Student: The target is a COX assembly mitochondrial protein from Chlamydomonadales: MAATATDTVASGLVRSGAEAVEDSHVSPHARNKIVLKLSRIGEERCKSFIEDFNLCCKGRSFGQIFCKGKYNASQECIHRYMNEANFELVARRWISAGRPRKPDWGELLAGVQEEGDRLGRGAAERAGAAKS

The starting nanobody is: QVQLVESGGGSVQPGGSLRLSCVVSGYSFFLRSVGWFRQVPGKGLEWVSGIDILTGSTYYADSVKGRFTISQDNAKNTVYLQMNSLKPEDTAMYYCAADRIIFPGLLFAEYWGKGTQVTVSS

Co-folded model of the target and the binder:
Amino acid sequence: MAATATDTVASGLVRSGAEAVEDSHVSPHARNKIVLKLSRIGEERCKSFIEDFNLCCKGRSFGQIFCKGKYNASQECIHRYMNEANFELVARRWISAGRPRKPDWGELLAGVQEEGDRLGRGAAERAGAAKS
Amino acid sequence: QVQLVESGGGSVQPGGSLRLSCVVSGYSFFLRSVGWFRQVPGKGLEWVSGIDILTGSTYYADSVKGRFTISQDNAKNTVYLQMNSLKPEDTAMYYCAADRIIFPGLLFAEYWGKGTQVTVSS
């Protein structure tokens, strides 16, 4: 996808010289693959929040009003996994590995789920403490 | 920042066709779904159709199945809604919307366009 159809993102190509030392270019194809991997983690880890929201909206004429809190909760969960920091982490690992066509996704995604889970536990603890 | 710009609305007679376009810009690293909602007088927002831009899977509200087709052109970062056999009931403001999760039938989306008017009348 990078440079395939004639869309050459050549401005991001690695160059020798001081100003082009680091090339952080990620082709549209690679970007989509990374986003898909992160979204799959998010969907799996946030399944209960997404299901709660869907159940809340089922059969309701005014679901927008009554279910916004559950939508927000599902979005907060998803953001713990699908965020710019995680994208940049995975992308940098992919670049450092030589931009392989068939990367070891286990290595590239290492720690993403665990950090998102840790953030979710911290948020739950703060919410519980605020209620006590 | 993600921006969504709709176009292609207008006035048509019943039975006519229109194609709406939604141009997605801002390099949407995290989007999974793009779709269409409409605001019909007497109701709030109604979900119409959506597409998972990473897999190509498409979804439709029962009221538009068989008449509307959603599609994408990844080279142009554009999602289309082809609307055939238009009825007066399809008159509404149509909004492009996008989200990080798949939202078949969801009532919310994270990003919204400003809308394009579709009017179906004699």

Where do they meet?

Tutor: On a mostly helical surface. The nanobody's CDR1 lies against target Met82 through Phe87 and reaches Ser39 and Glu43. CDR2 meets target Asn32, Val35 and Leu36, while CDR3 covers Phe53, Tyr71, Ile78 and their neighbours. Numbering is sequential along each chain, not by an antibody scheme. All structures and outcomes here are predicted rather than measured.

Student: What happens with Phe29 to Ser and Phe30 to Arg in CDR1?

Tutor: The variant underperforms in silico. Both rings originally touch target Phe87, and Phe30 also meets Met82, Asn83 and Glu84. Losing hydrophobic cover is a plausible cause, but no reliable pose emerges.

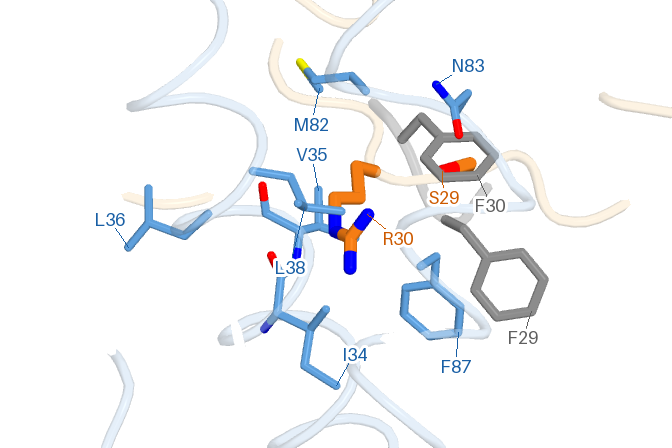
Phe29 to Ser and Phe30 to Arg overlaid on the earlier pose, with old side chains gray, new ones orange and target residues, including Met82 and Phe87, blue. Throughout, dashed lines are the polar contacts of just the one model drawn; a bond that most other predictions lack is treated as absent in the text.

Student: And Leu54 to Thr with Asp99 to Asn?

Tutor: It scores about level. In the parent sequence, Leu54 rests on target Asn32, Val35 and Leu36, and Asp99 hydrogen-bonds to target Tyr71 and Gln75. Asn could keep such bonds, though the variant's placement is uncertain.

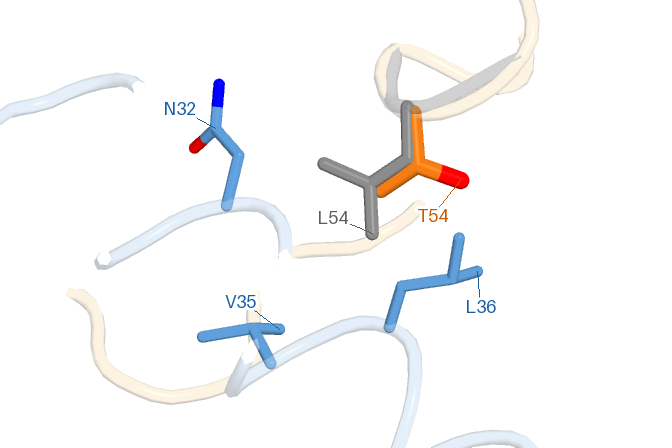
Leu54 to Thr on the earlier pose, beside target Asn32, Val35 and Leu36.

Student: What about Leu54 to Phe with Phe108 to Leu?

Tutor: Binding is predicted to be weaker. CDR3's Phe108 normally sits among target Phe53, Gln64, Lys68 and Tyr71. Leu may underfill that space, or Phe54 may crowd its helix; no dependable model settles it.

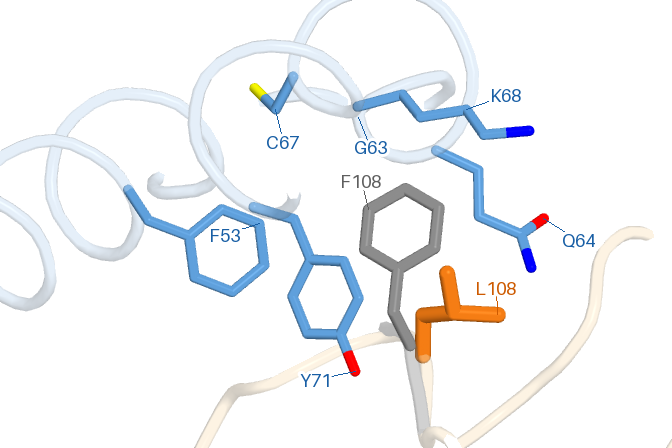
Phe108 to Leu on the earlier pose, near target Phe53 and Tyr71.

Student: Leu106 to Lys, in CDR3?

Tutor: The score is essentially unchanged. Leu106 touches target Phe53, whereas Lys finds no lasting partner and the nanobody shifts, so that contact seems dispensable here.

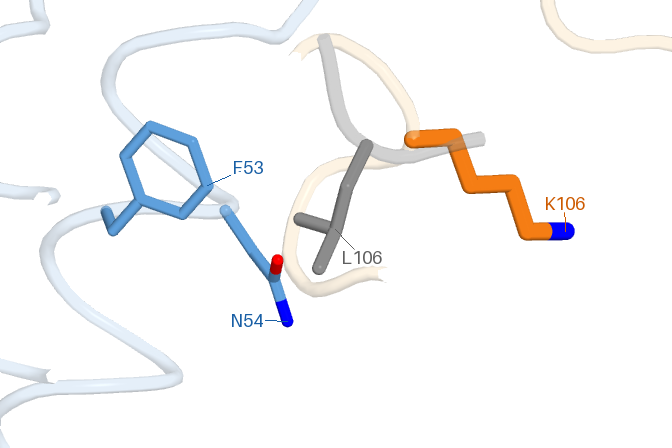
Leu106 to Lys beside target Phe53 and Asn54.

Student: And its neighbour, Leu107 to Pro?

Tutor: This outperforms in silico and becomes the parent sequence. Pro keeps Leu's contact with target Gln64, and binder Phe108 gains target Gly63, although binder Arg100 loses its hydrogen bond to the target's Met82 backbone. Proline may stiffen the loop in a useful shape.

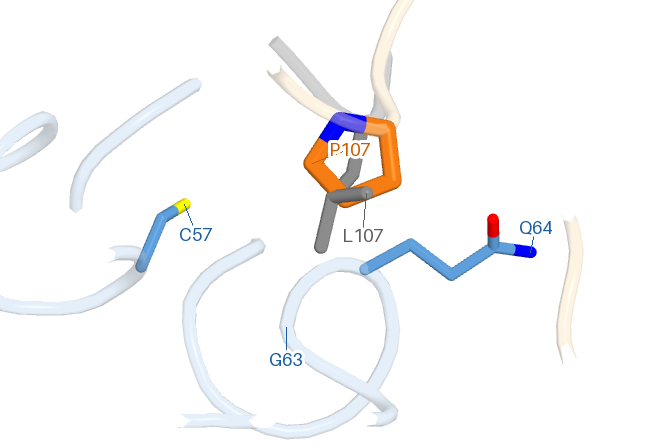
Leu107 to Pro near target Cys57, Gly63 and Gln64.

Student: How does Asp99 to Glu fare?

Tutor: It is superior by the score and is carried forward. Glu only grazes target Tyr71, giving up both of Asp's hydrogen bonds. Binder Glu110 gains a bond to that tyrosine and binder Phe103 reaches target Asn54, but other contacts disappear, so the gain has no clear explanation.

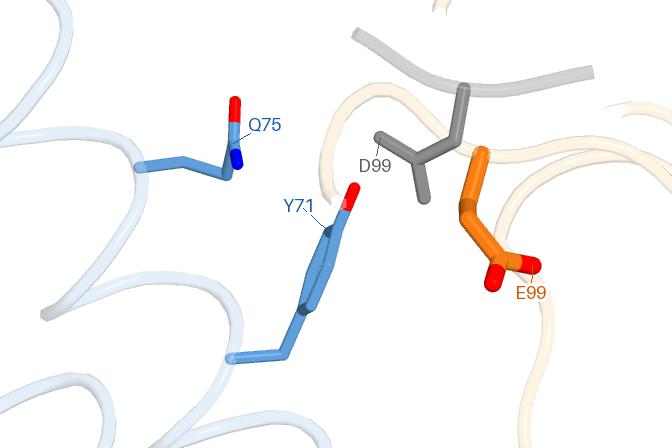
Asp99 to Glu beside target Tyr71 and Gln75.

Student: What does Leu106 to Lys do in this background?

Tutor: Predicted binding is far weaker. Leu106 now lies against target Cys57, and the variant cannot be placed reliably. This loop arrangement may tolerate a charge there poorly.

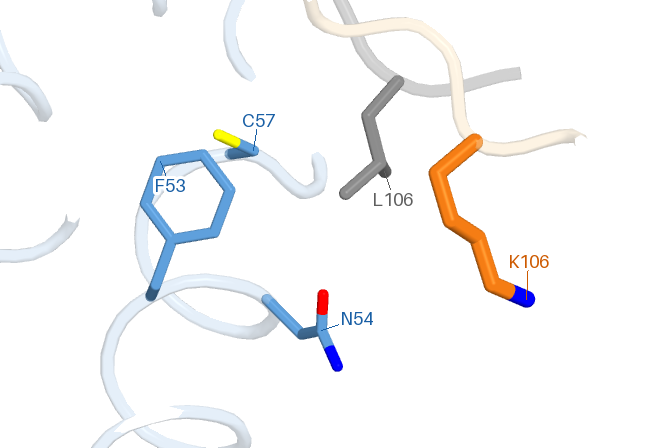
Leu106 to Lys on the earlier pose, near target Phe53 and Cys57.

Student: And Phe30 to Leu?

Tutor: It is inferior by the score. Phe touches target Met82 and Asn83, while Leu keeps only Asn83 as the nanobody moves. The smaller side chain seems to fit less well in this setting.

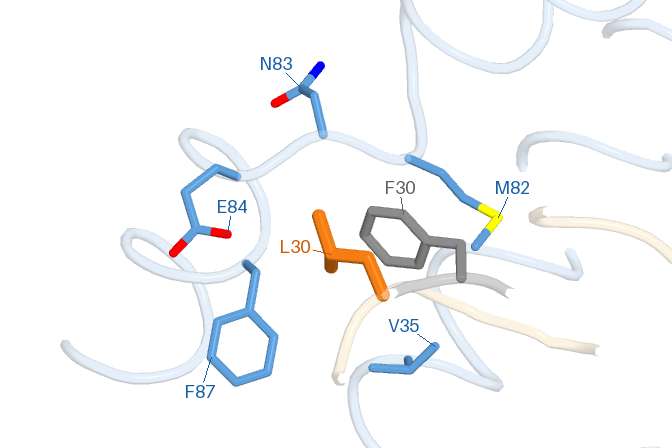
Phe30 to Leu near target Met82, Asn83 and Phe87.

Student: Phe108 to Asn?

Tutor: That underperforms badly in silico, with no trustworthy pose. A small polar amide probably cannot replace a ring nestled among target Phe53, Gln64, Lys68 and Tyr71.

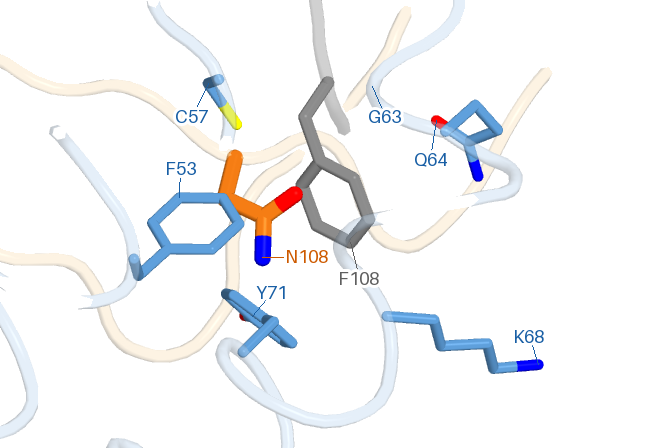
Phe108 to Asn on the earlier pose, among target Phe53, Lys68 and Tyr71.

Student: What about Phe103 to Ile with Leu106 to Lys?

Tutor: The pair is far inferior by the score. In the parent sequence, Phe103 spans target Ile50, Phe53, Asn54 and Tyr71, and Leu106 covers Cys57. The new contacts are uncertain, and since Lys106 alone is already costly, Ile103 cannot be blamed.

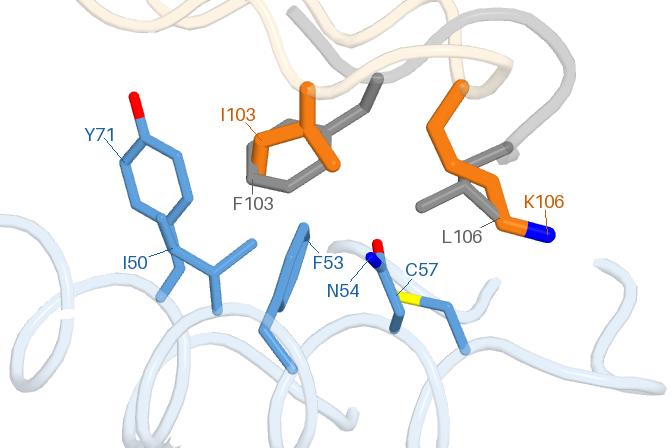
Phe103 to Ile and Leu106 to Lys near target Ile50, Phe53 and Cys57.

Student: And Glu110 to Met?

Tutor: It is predicted to bind much more weakly. Glu110 leans on target Tyr71 and hydrogen-bonds to it. Met lacks the carboxylate, which may explain the loss, though the complex is too uncertain to tell.

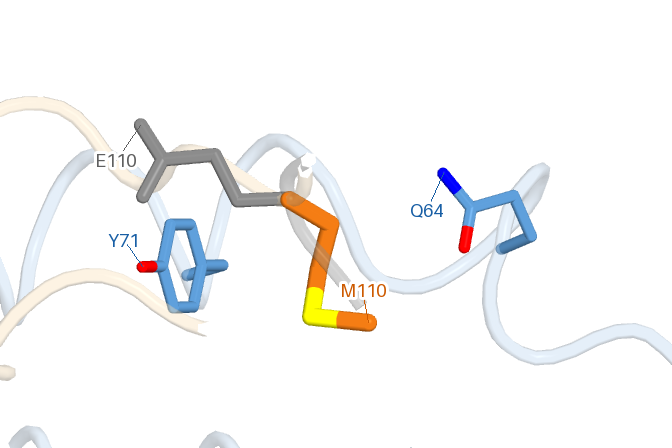
Glu110 to Met on the earlier pose, near target Gln64 and Tyr71.

Student: Ile101 to Asn together with Phe108 to Gln?

Tutor: This underperforms heavily in silico and yields no convincing pose. Ile101 ordinarily contacts target Gln75 and Ile78, and Phe108 meets the target's aromatic patch. Making both polar probably strips away hydrophobic packing.

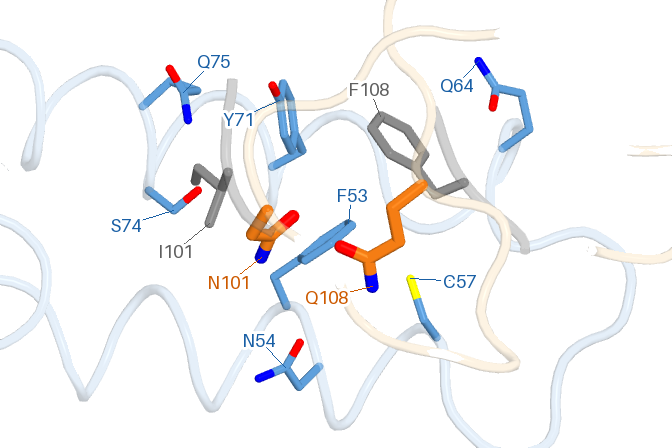
Ile101 to Asn and Phe108 to Gln on the earlier pose, near target Phe53, Tyr71 and Gln75.

Student: What of Phe30 to Leu with Glu99 to Asp?

Tutor: It is far superior by the score, and both mutations are kept. In a shifted pose, Leu30 reaches target Val35, Asn83, Glu84 and Phe87. Asp99 regains its bonds to target Tyr71 and Gln75, and binder Arg100 bonds to target His79 and the Met82 backbone. Leu30 underperforms alongside Glu99, so the two positions appear coupled, perhaps through how the nanobody seats.

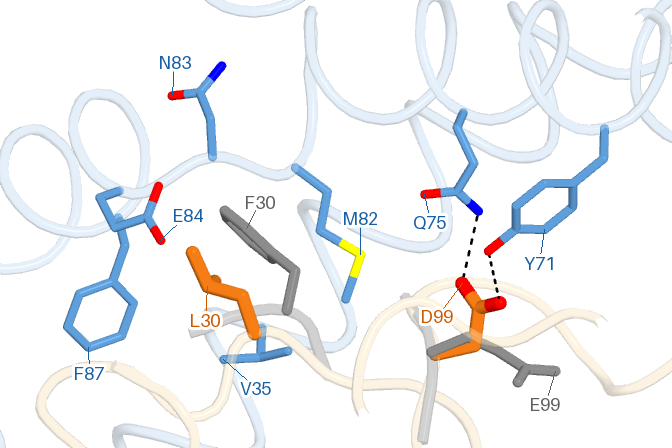
Phe30 to Leu and Glu99 to Asp, with the old binder on the new pose, near target Tyr71, Gln75 and Phe87.

Student: And Ile53 to Val with Phe108 to Leu?

Tutor: Weaker binding is predicted. Binder position 53 makes no consistent contact with either side chain. Leu108 keeps most of the ring's partners but loses target Cys67, and the pose moves. That suggests the ring matters, although an indirect effect of Val53 remains possible.

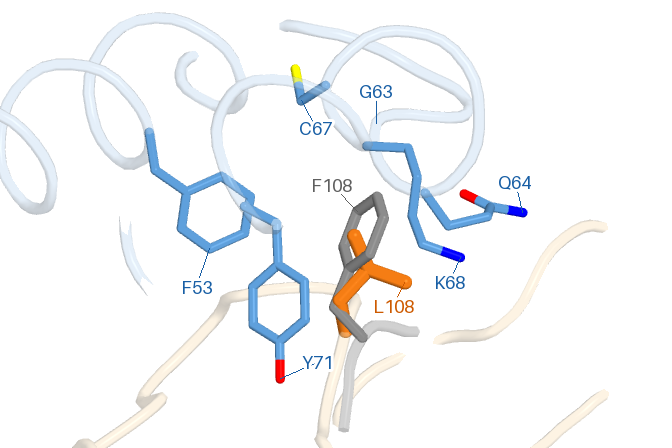
Phe108 to Leu among target Phe53, Cys67 and Tyr71.

Student: How about Thr55 to Glu with Leu106 to Lys?

Tutor: The variant outperforms in silico and becomes the parent sequence. Where CDR2's Thr55 only brushes target Arg40, Glu forms a salt bridge with it and touches Leu36. With the pose adjusted, Lys106 lies on target Phe53 and Cys57 instead of Leu's Cys57 and Gly63, presumably using its hydrocarbon stem. The charge pair may help, but neither mutation is isolated here.

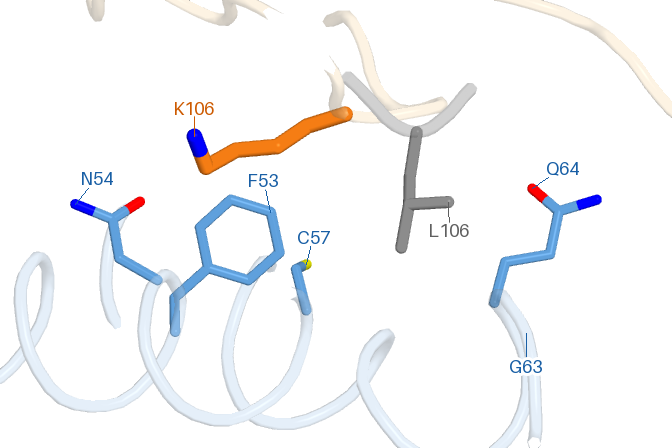
Leu106 to Lys near target Phe53, Cys57 and Gly63.

Student: Ile101 to Met with Phe103 to Ile?

Tutor: This is predicted to bind more tightly, and both are retained. Ile101 touches just target Ile78, whereas Met also reaches Tyr71, Ser74 and Gln75. Phe103 has no stable partner by now, but Ile meets target Phe53 and Tyr71. Together they probably fit the helices more closely.

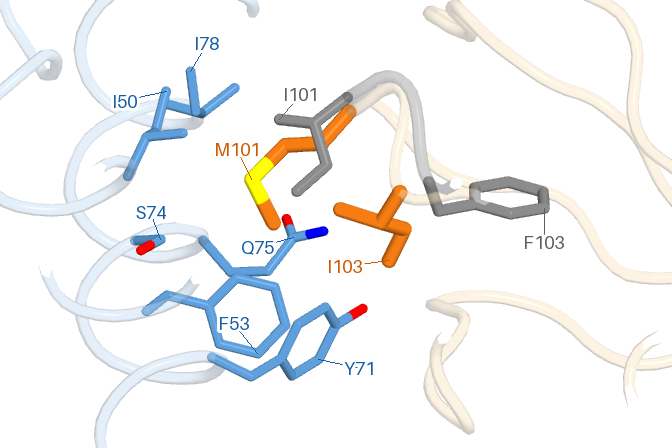
Ile101 to Met and Phe103 to Ile against target Phe53, Tyr71 and Ile78.

Student: And Asp99 to Glu on this parent sequence?

Tutor: It is greatly inferior by the score. The bonds to target Tyr71 and Gln75 vanish, the pose shifts, and binder Leu30 and Arg100 lose target Phe87 and Ile78, respectively. The extra methylene apparently suits the earlier Phe30 background but not those with Leu30.

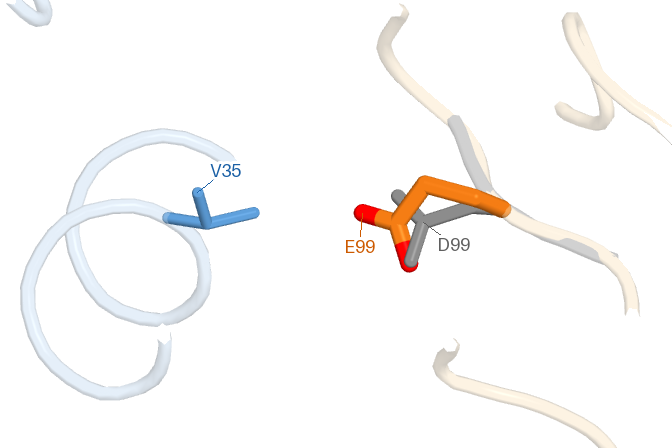
Asp99 to Glu, with the old binder on the new pose and target Val35 drawn.

Student: Which design ranks highest overall?

Tutor: The one carrying Leu30, Glu55, Met101, Ile103, Lys106 and Pro107, with Asp99 as at the start. It far outperforms the starting nanobody in silico, with a confidently modelled interface: QVQLVESGGGSVQPGGSLRLSCVVSGYSFLLRSVGWFRQVPGKGLEWVSGIDILEGSTYYADSVKGRFTISQDNAKNTVYLQMNSLKPEDTAMYYCAADRMIIPGKPFAEYWGKGTQVTVSS

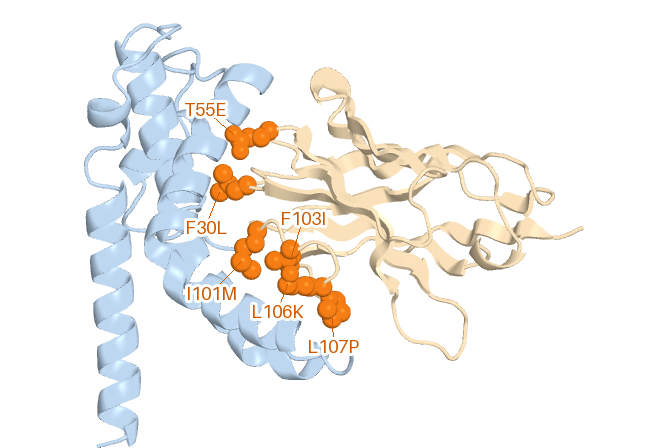
The final complex, with the target pale blue, the binder pale orange and side chains differing from the start as orange spheres.

Student: So what does this target want from a binder?

Tutor: The predictions favor hydrophobic cover over target Phe53, Tyr71 and Ile78, supplied by the binder's aromatic Phe108 and the pair Met101 and Ile103, with Pro107 in the same loop. Binder Leu30 and Leu54 cover the surface around target Phe87 and Val35.

They also favor matched polar partners: binder Asp99 for target Tyr71 and Gln75, binder Arg100 and Glu110 for target His79, and salt bridges from binder Arg32 and Glu55 to target Glu43 and Arg40. Arg32 and Arg100 are never varied, so their roles rest on modelled contacts alone.

They disfavor smaller or polar residues at binder position 108, Met at 110, and making 29 and 30 polar together. Leu30, Glu99 and Lys106 depend on context, so judge each within the sequence that carries it.